A tyrosine on one helix of the target, replication protein A 14 kDa subunit B from Pentapetalae, offers a binder both a ring to pack against and a hydrogen-bonding partner. From there, a largely nonpolar helical surface leads to strands and loops that mix hydrophobic and charged side chains. The binder is a helical miniprotein of 76 residues.

Target sequence: MNPAVFVNAELLRSYVGSRVRALIQVVRIEGETIIGNSTDESQLVVKGIPTFPLTKFVEVIGLADSDTSIQADMWTNLGDTADTYTYNQLCQIVNGEYKILFV

Starting binder sequence: SPYPVLSMDEIEALYEKGLKKLEKNESGDSEEEVKKKRKVLSVLYKILKMAEKAGLDDLYEDVDRAFQKIIEIYKN

Folding the sequences together gives this model.
Amino acid sequence: MNPAVFVNAELLRSYVGSRVRALIQVVRIEGETIIGNSTDESQLVVKGIPTFPLTKFVEVIGLADSDTSIQADMWTNLGDTADTYTYNQLCQIVNGEYKILFV
Amino acid sequence: SPYPVLSMDEIEALYEKGLKKLEKNESGDSEEEVKKKRKVLSVLYKILKMAEKAGLDDLYEDVDRAFQKIIEIYKN
């Protein structure tokens, strides 16, 4: 089992070197890099090539390889709408007193 | 696993029970603590609804398990 920690862009810097999970809104794709908005409205960079076309909102799982980037190995399309506000609240809850329950 | 994957109907029933337990507040938590716990249940419930509707099985299973654990904590 290789659990991934739910993060937004602000939290990502605390998990460099760890496996993370983030919901992003795709802003643009530049070669093998995806620029996306996190659920806290800050941008982050997703590295890697998905094997399928991405929808506007995507959940990614991968290695936090810098303060602002994720080397992704899994992408899950959420479609053209997503409850980003609630997902951001989930990120905050997971990184508080309930962290152990999500591992 | 001690936490089988629950249906959305079962999740809703569990959510309602959790809210009633928090309203009774037998542990004597402050008003702020009760509001915080209620918010935790609400957020997890909303994520489960989104995941179920969108067919995000992995997300559903992870949050479902945490939801059950948190409900168990709040009942005790």

All structures and binding outcomes here are computed, not measured. Each mutant is made from, and compared with, the current lead, which at first is the starting design.

## Ile47 to Leu

Binder Ile47, in helix 2, rests against target Thr86, Tyr87 and Leu90. Would Ile47 to Leu be considered an affinity-maturing replacement?

Result: No, it is predicted to erode affinity. Leucine reaches the same residues, but binder Lys46 loses contact with target Thr86. Isoleucine's branching close to the backbone may fit this spot better.

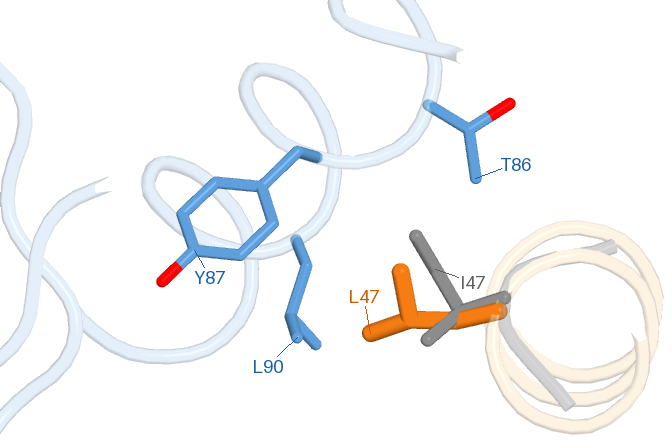
Ile47 to Leu, with the old side chain in gray, the new one in orange, and target Thr86, Tyr87 and Leu90 in blue. The close-ups each come from a single predicted structure, whose polar contacts are dashed; the text counts only contacts that most of the models share.

## Val40 to Ile

Binder Val40, in helix 2, touches target Ile93 and Tyr98. How does Val40 to Ile rate: helps, hurts, or neutral?

Result: Neutral, by prediction. Isoleucine keeps both partners, so its extra carbon seems to fit without adding anything useful. Valine stays.

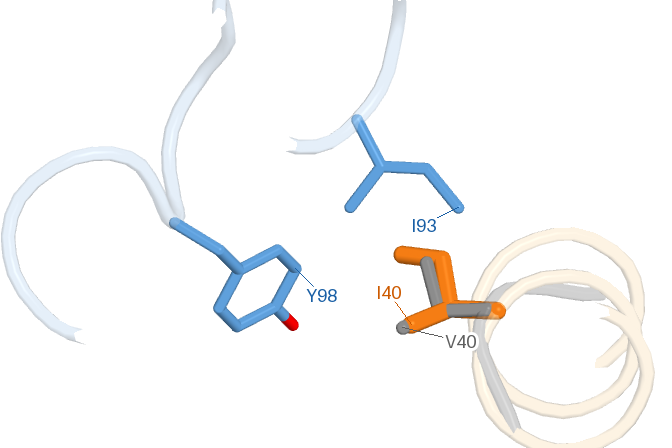
Val40 to Ile, beside target Ile93 and Tyr98.

## Ala66 to Leu

Binder Ala66, in helix 3, sits against target Phe102. Would Ala66 to Leu make the binder better?

Result: Probably, yes; predicted binding improves, and this mutant becomes the current lead. Leu66 meets target Leu101, which binder Ile70 no longer touches. Binder Asp62 gains contact with target Phe102, and binder Lys69 hydrogen-bonds to the backbone of target Leu101. The larger side chain likely fills this hydrophobic patch more fully.

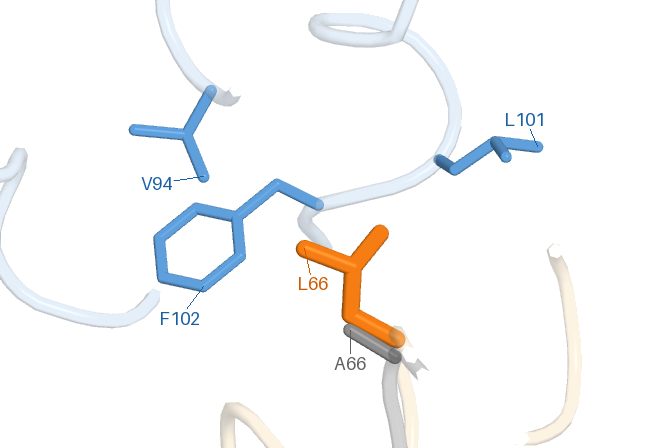
Ala66 to Leu, near target Val94, Leu101 and Phe102.

## Ile47 to Trp

Binder Ile47 lies against Thr86, Tyr87 and Leu90 on a target helix. Is Ile47 to Trp expected to be affinity-enhancing or affinity-reducing?

Result: Expected to be strongly reducing. Tryptophan retains only target Leu90. Binder Val43, Met50 and Asp62 lose contact with target Thr86, Leu78 and Phe102, respectively, although binder Val63 picks up target Phe6. The bulky ring probably disturbs the surrounding fit.

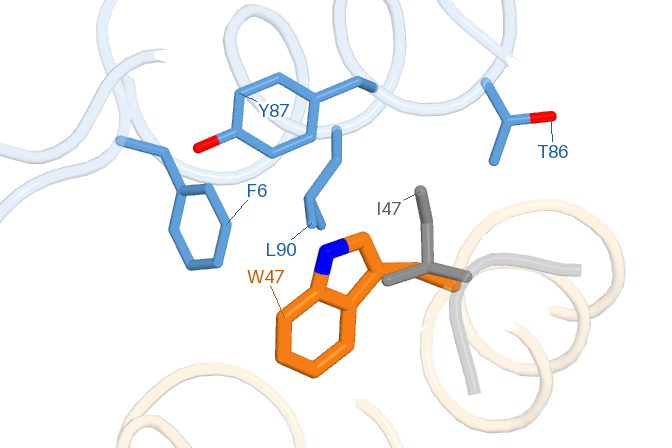
Ile47 to Trp, with target Phe6, Thr86, Tyr87 and Leu90.

## Lys69 to Ile

Binder Lys69, in helix 3, leans on target Leu101 and hydrogen-bonds to its backbone. Is the Lys69 to Ile mutant a stronger binder than the current lead?

Result: No, it is modelled as equivalent. Isoleucine keeps the packing but loses the hydrogen bond. Target Phe102 now touches binder Leu66 instead of Asp62, and binder Glu33 comes near the like-charged target Glu97. Gains and losses may cancel, and lysine stays.

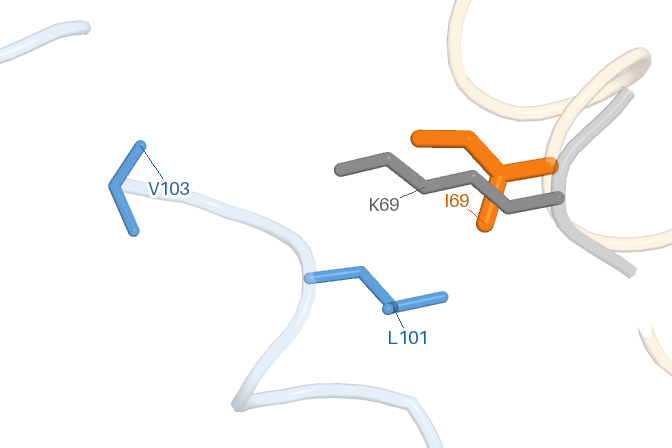
Lys69 to Ile, beside target Leu101 and Val103.

## Lys46 to Arg

Binder Lys46, in helix 2, contacts target Thr86. Before Lys46 to Arg goes on an order sheet, does it hurt binding?

Result: No, the prediction is essentially neutral. Arginine trades that contact for a salt bridge with target Asp83. Binder Ile70 regains target Leu101, while binder Asp62 leaves target Phe102. The exchange appears even and is not carried forward.

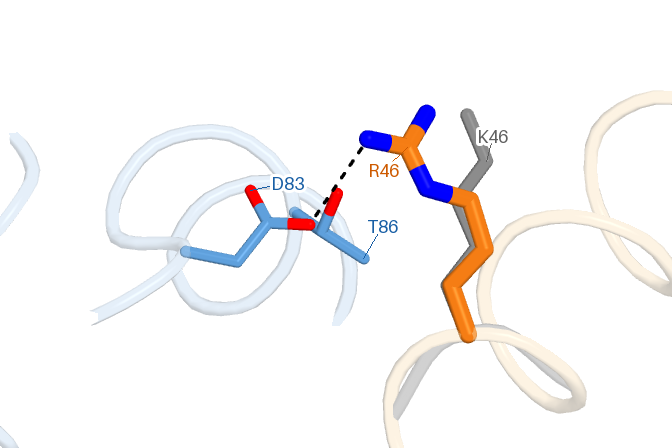
Lys46 to Arg, with target Asp83 and Thr86.

## Leu56 to Asn

Binder Leu56, in the loop between helices 2 and 3, lies on target strand residues Thr76 and Leu78. Would Leu56 to Asn count as affinity-maturing?

Result: No, computed affinity stays flat. Asparagine keeps both contacts and hydrogen-bonds to target Glu59, which binder Leu59 now touches too. Binder Met50 shifts from target Leu78 to Ala82, and binder Ala54 takes over at Leu78. The new bond may only repay the loss of hydrophobic surface, and the current lead stands.

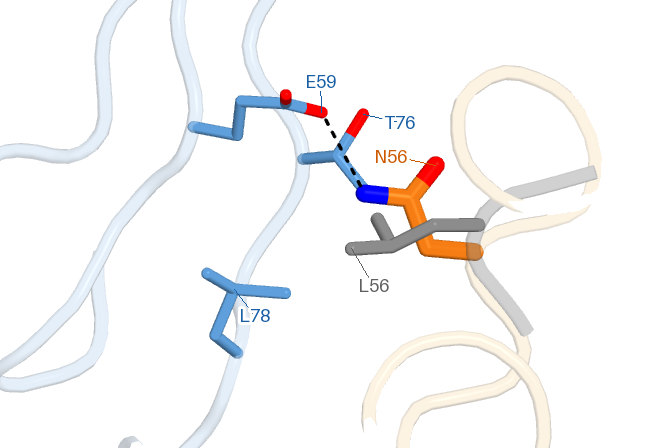
Leu56 to Asn, near target Glu59, Thr76 and Leu78.

## Lys24 to Asp

Binder Lys24, in helix 1, has no lasting contact with the target. Does Lys24 to Asp help, hurt, or rate as neutral?

Result: Neutral in the model. Aspartate finds no steady partner either, so the charge reversal is probably too far from the interface to matter.

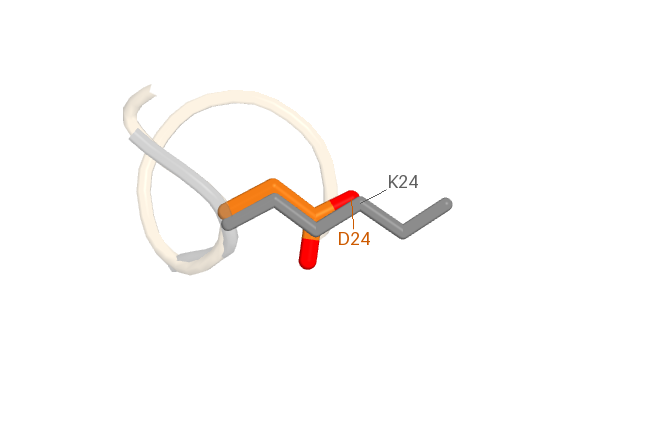
Lys24 to Asp, with no target residue close enough to draw.

## Val43 to Thr

Binder Val43, in helix 2, nestles among target Thr86, Gln89, Leu90 and Ile93. Would Val43 to Thr make the binder better?

Result: Probably not; predicted binding looks unchanged. Threonine keeps only target Gln89 and Ile93. Binder Val63 reaches target Leu90, while binder Met50 loses target Asp83. Threonine's valine-like shape may explain why its hydroxyl is tolerated. Valine stays.

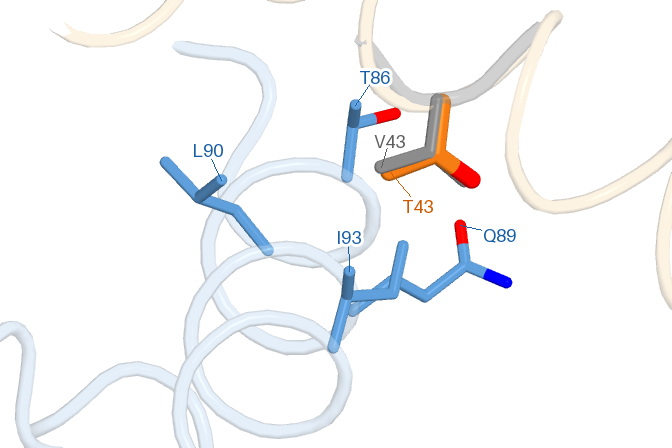
Val43 to Thr, among target Thr86, Gln89, Leu90 and Ile93.

## Asp58 to Ser

Binder Asp58, in helix 3, only grazes target Arg21 and Met74. Is Asp58 to Ser expected to enhance or reduce affinity?

Result: Expected to do neither. Serine brushes target Arg21, and binder Lys69 gains a hydrogen bond to the backbone of target Val103. The negative charge seems dispensable at this edge position.

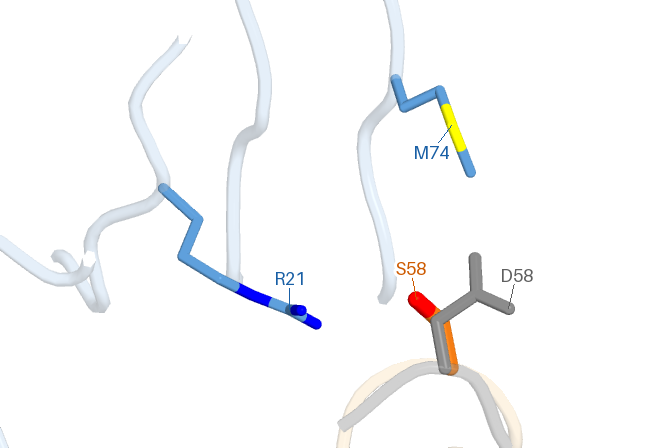
Asp58 to Ser, near target Arg21 and Met74.

## Asp58 to Glu

The binder still has Asp58, just within reach of target Arg21 and Met74. Does the Asp58 to Glu mutant bind more strongly than the current lead?

Result: No, it is predicted to be equivalent. Glutamate skims the same residues plus target Ile61, probably too lightly for its added length to count.

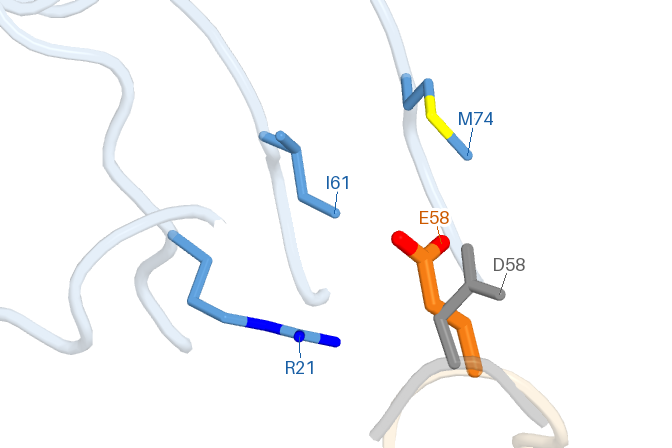
Asp58 to Glu, with target Arg21, Ile61 and Met74.

## Lys36 to Arg

Binder Lys36, in helix 2, forms a salt bridge with target Glu97. Before Lys36 to Arg is ordered, should binding be expected to suffer?

Result: No, it is computed to be essentially neutral. Arginine makes the same salt bridge, suggesting that either positive side chain serves. Lysine stays.

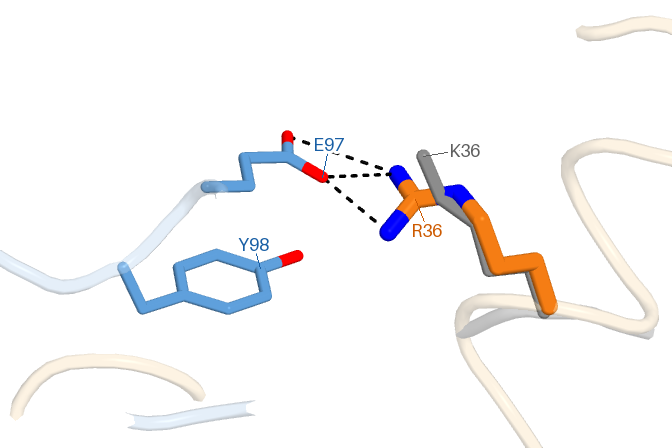
Lys36 to Arg, beside target Glu97 and Tyr98.

## Ile47 to Pro

Binder Ile47 meets target Thr86, Tyr87 and Leu90 from within helix 2. Would Ile47 to Pro be considered affinity-maturing?

Result: No, it severely erodes predicted affinity. The mutant cannot be placed reliably on the target, so there are no contacts to interpret. Proline lacks the backbone hydrogen-bond donor that a helix uses and likely distorts this part of the binding face.

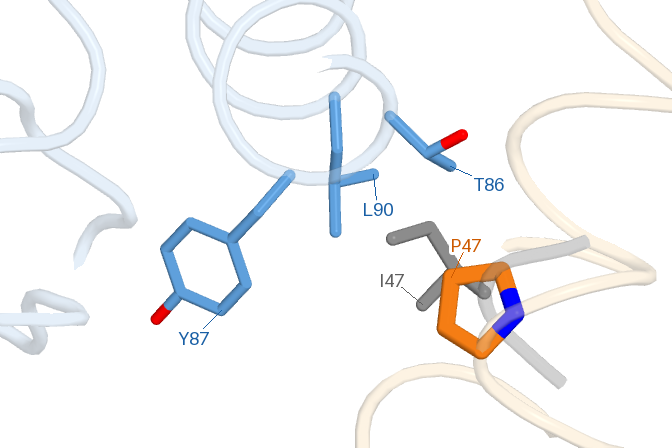
Ile47 to Pro, with target Thr86, Tyr87 and Leu90.

## Leu56 to His

Binder loop residue Leu56 covers target Thr76 and Leu78. How does Leu56 to His rate: helps, hurts, or neutral?

Result: It is predicted to help, and His56 joins Leu66 in the current lead. Histidine keeps both contacts, hydrogen-bonds to target Glu59 and also packs against it. Binder Met50 moves from target Leu78 to Ala82, binder Ala54 meets target Leu78, and binder Asp62 leaves target Phe102. Asparagine produces these shifts and a bond to Glu59 without a benefit, so the advantage may come from the ring's packing alongside that bond.

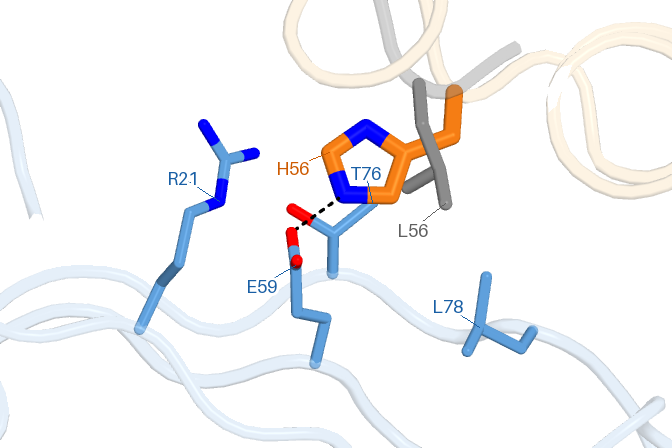
Leu56 to His, near target Arg21, Glu59, Thr76 and Leu78.

## Lys46 to Leu

Binder Lys46 rests against target Thr86. Would Lys46 to Leu make the binder better?

Result: Probably not; predicted binding looks far worse, and lysine stays. No dependable arrangement of the complex emerges, so contacts cannot explain the drop. Since arginine is tolerated, this position near target Asp83 may need a long, positively charged side chain.

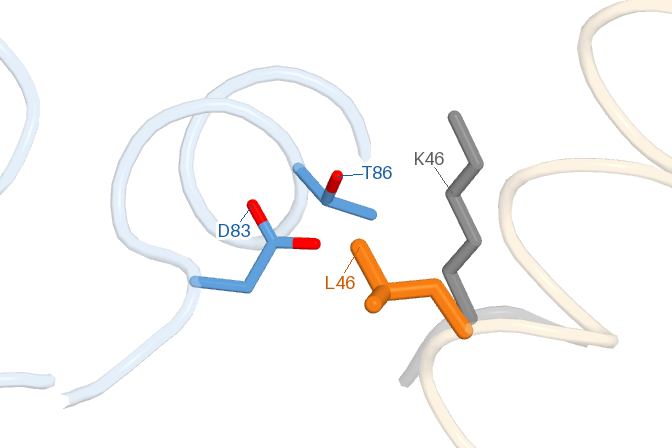
Lys46 to Leu, laid onto the current lead's pose, with target Asp83 and Thr86.

## Asp58 to Asn

Binder Asp58 makes only glancing contact with target Arg21 and Met74. Is Asp58 to Asn expected to be affinity-enhancing or affinity-reducing?

Result: Expected to be neither, so aspartate stays. Asparagine hydrogen-bonds to target Arg21, but at the rim of an interface such a bond may do little more than replace one with water.

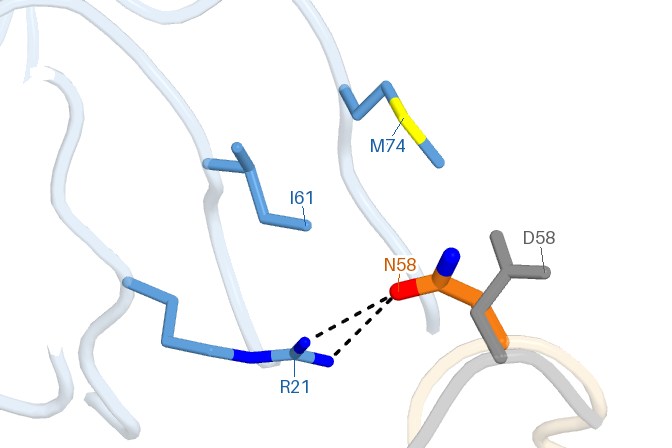
Asp58 to Asn, beside target Arg21, Ile61 and Met74.

## The overall best design

The best design of the series carries Ala66 to Leu and Leu56 to His. It is predicted to bind far better than the starting design, and its interface is modelled with confidence.

Final binder sequence: SPYPVLSMDEIEALYEKGLKKLEKNESGDSEEEVKKKRKVLSVLYKILKMAEKAGHDDLYEDVDRLFQKIIEIYKN

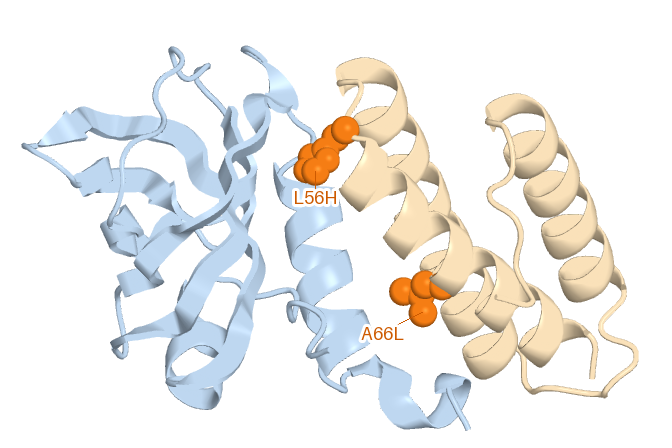
The whole final complex, with the target in pale blue, the binder in pale orange, and the side chains that differ from the start as orange spheres.

## What this target wants

The predictions favor compact hydrophobic side chains along binder helix 2, where Val40, Val43 and Ile47 cover the target's helical surface from Thr86 to Tyr98. Position 40 accepts isoleucine and position 43 threonine, but position 47 prefers isoleucine to every alternative tried. Next to it, position 46 does best with lysine or arginine.

In helix 3, the models prefer leucine to alanine at position 66, facing target Leu101 and Phe102. At loop position 56 they favor histidine, which combines packing on target Thr76, Leu78 and Glu59 with a hydrogen bond to the glutamate. Positions left unvaried complete the interface: binder Met50 meets target Leu23, Ala82 and Asp83, binder Ala54 meets target Leu78, binder Leu59 meets target Phe6, and binder Asp62 forms a salt bridge with target Arg21.

The predictions argue against leucine at position 47, and strongly against tryptophan or proline there and leucine at 46. The replacements tried at binder positions 24, 36, 58 and 69 make little difference, and a new hydrogen bond or salt bridge does not by itself promise better predicted binding.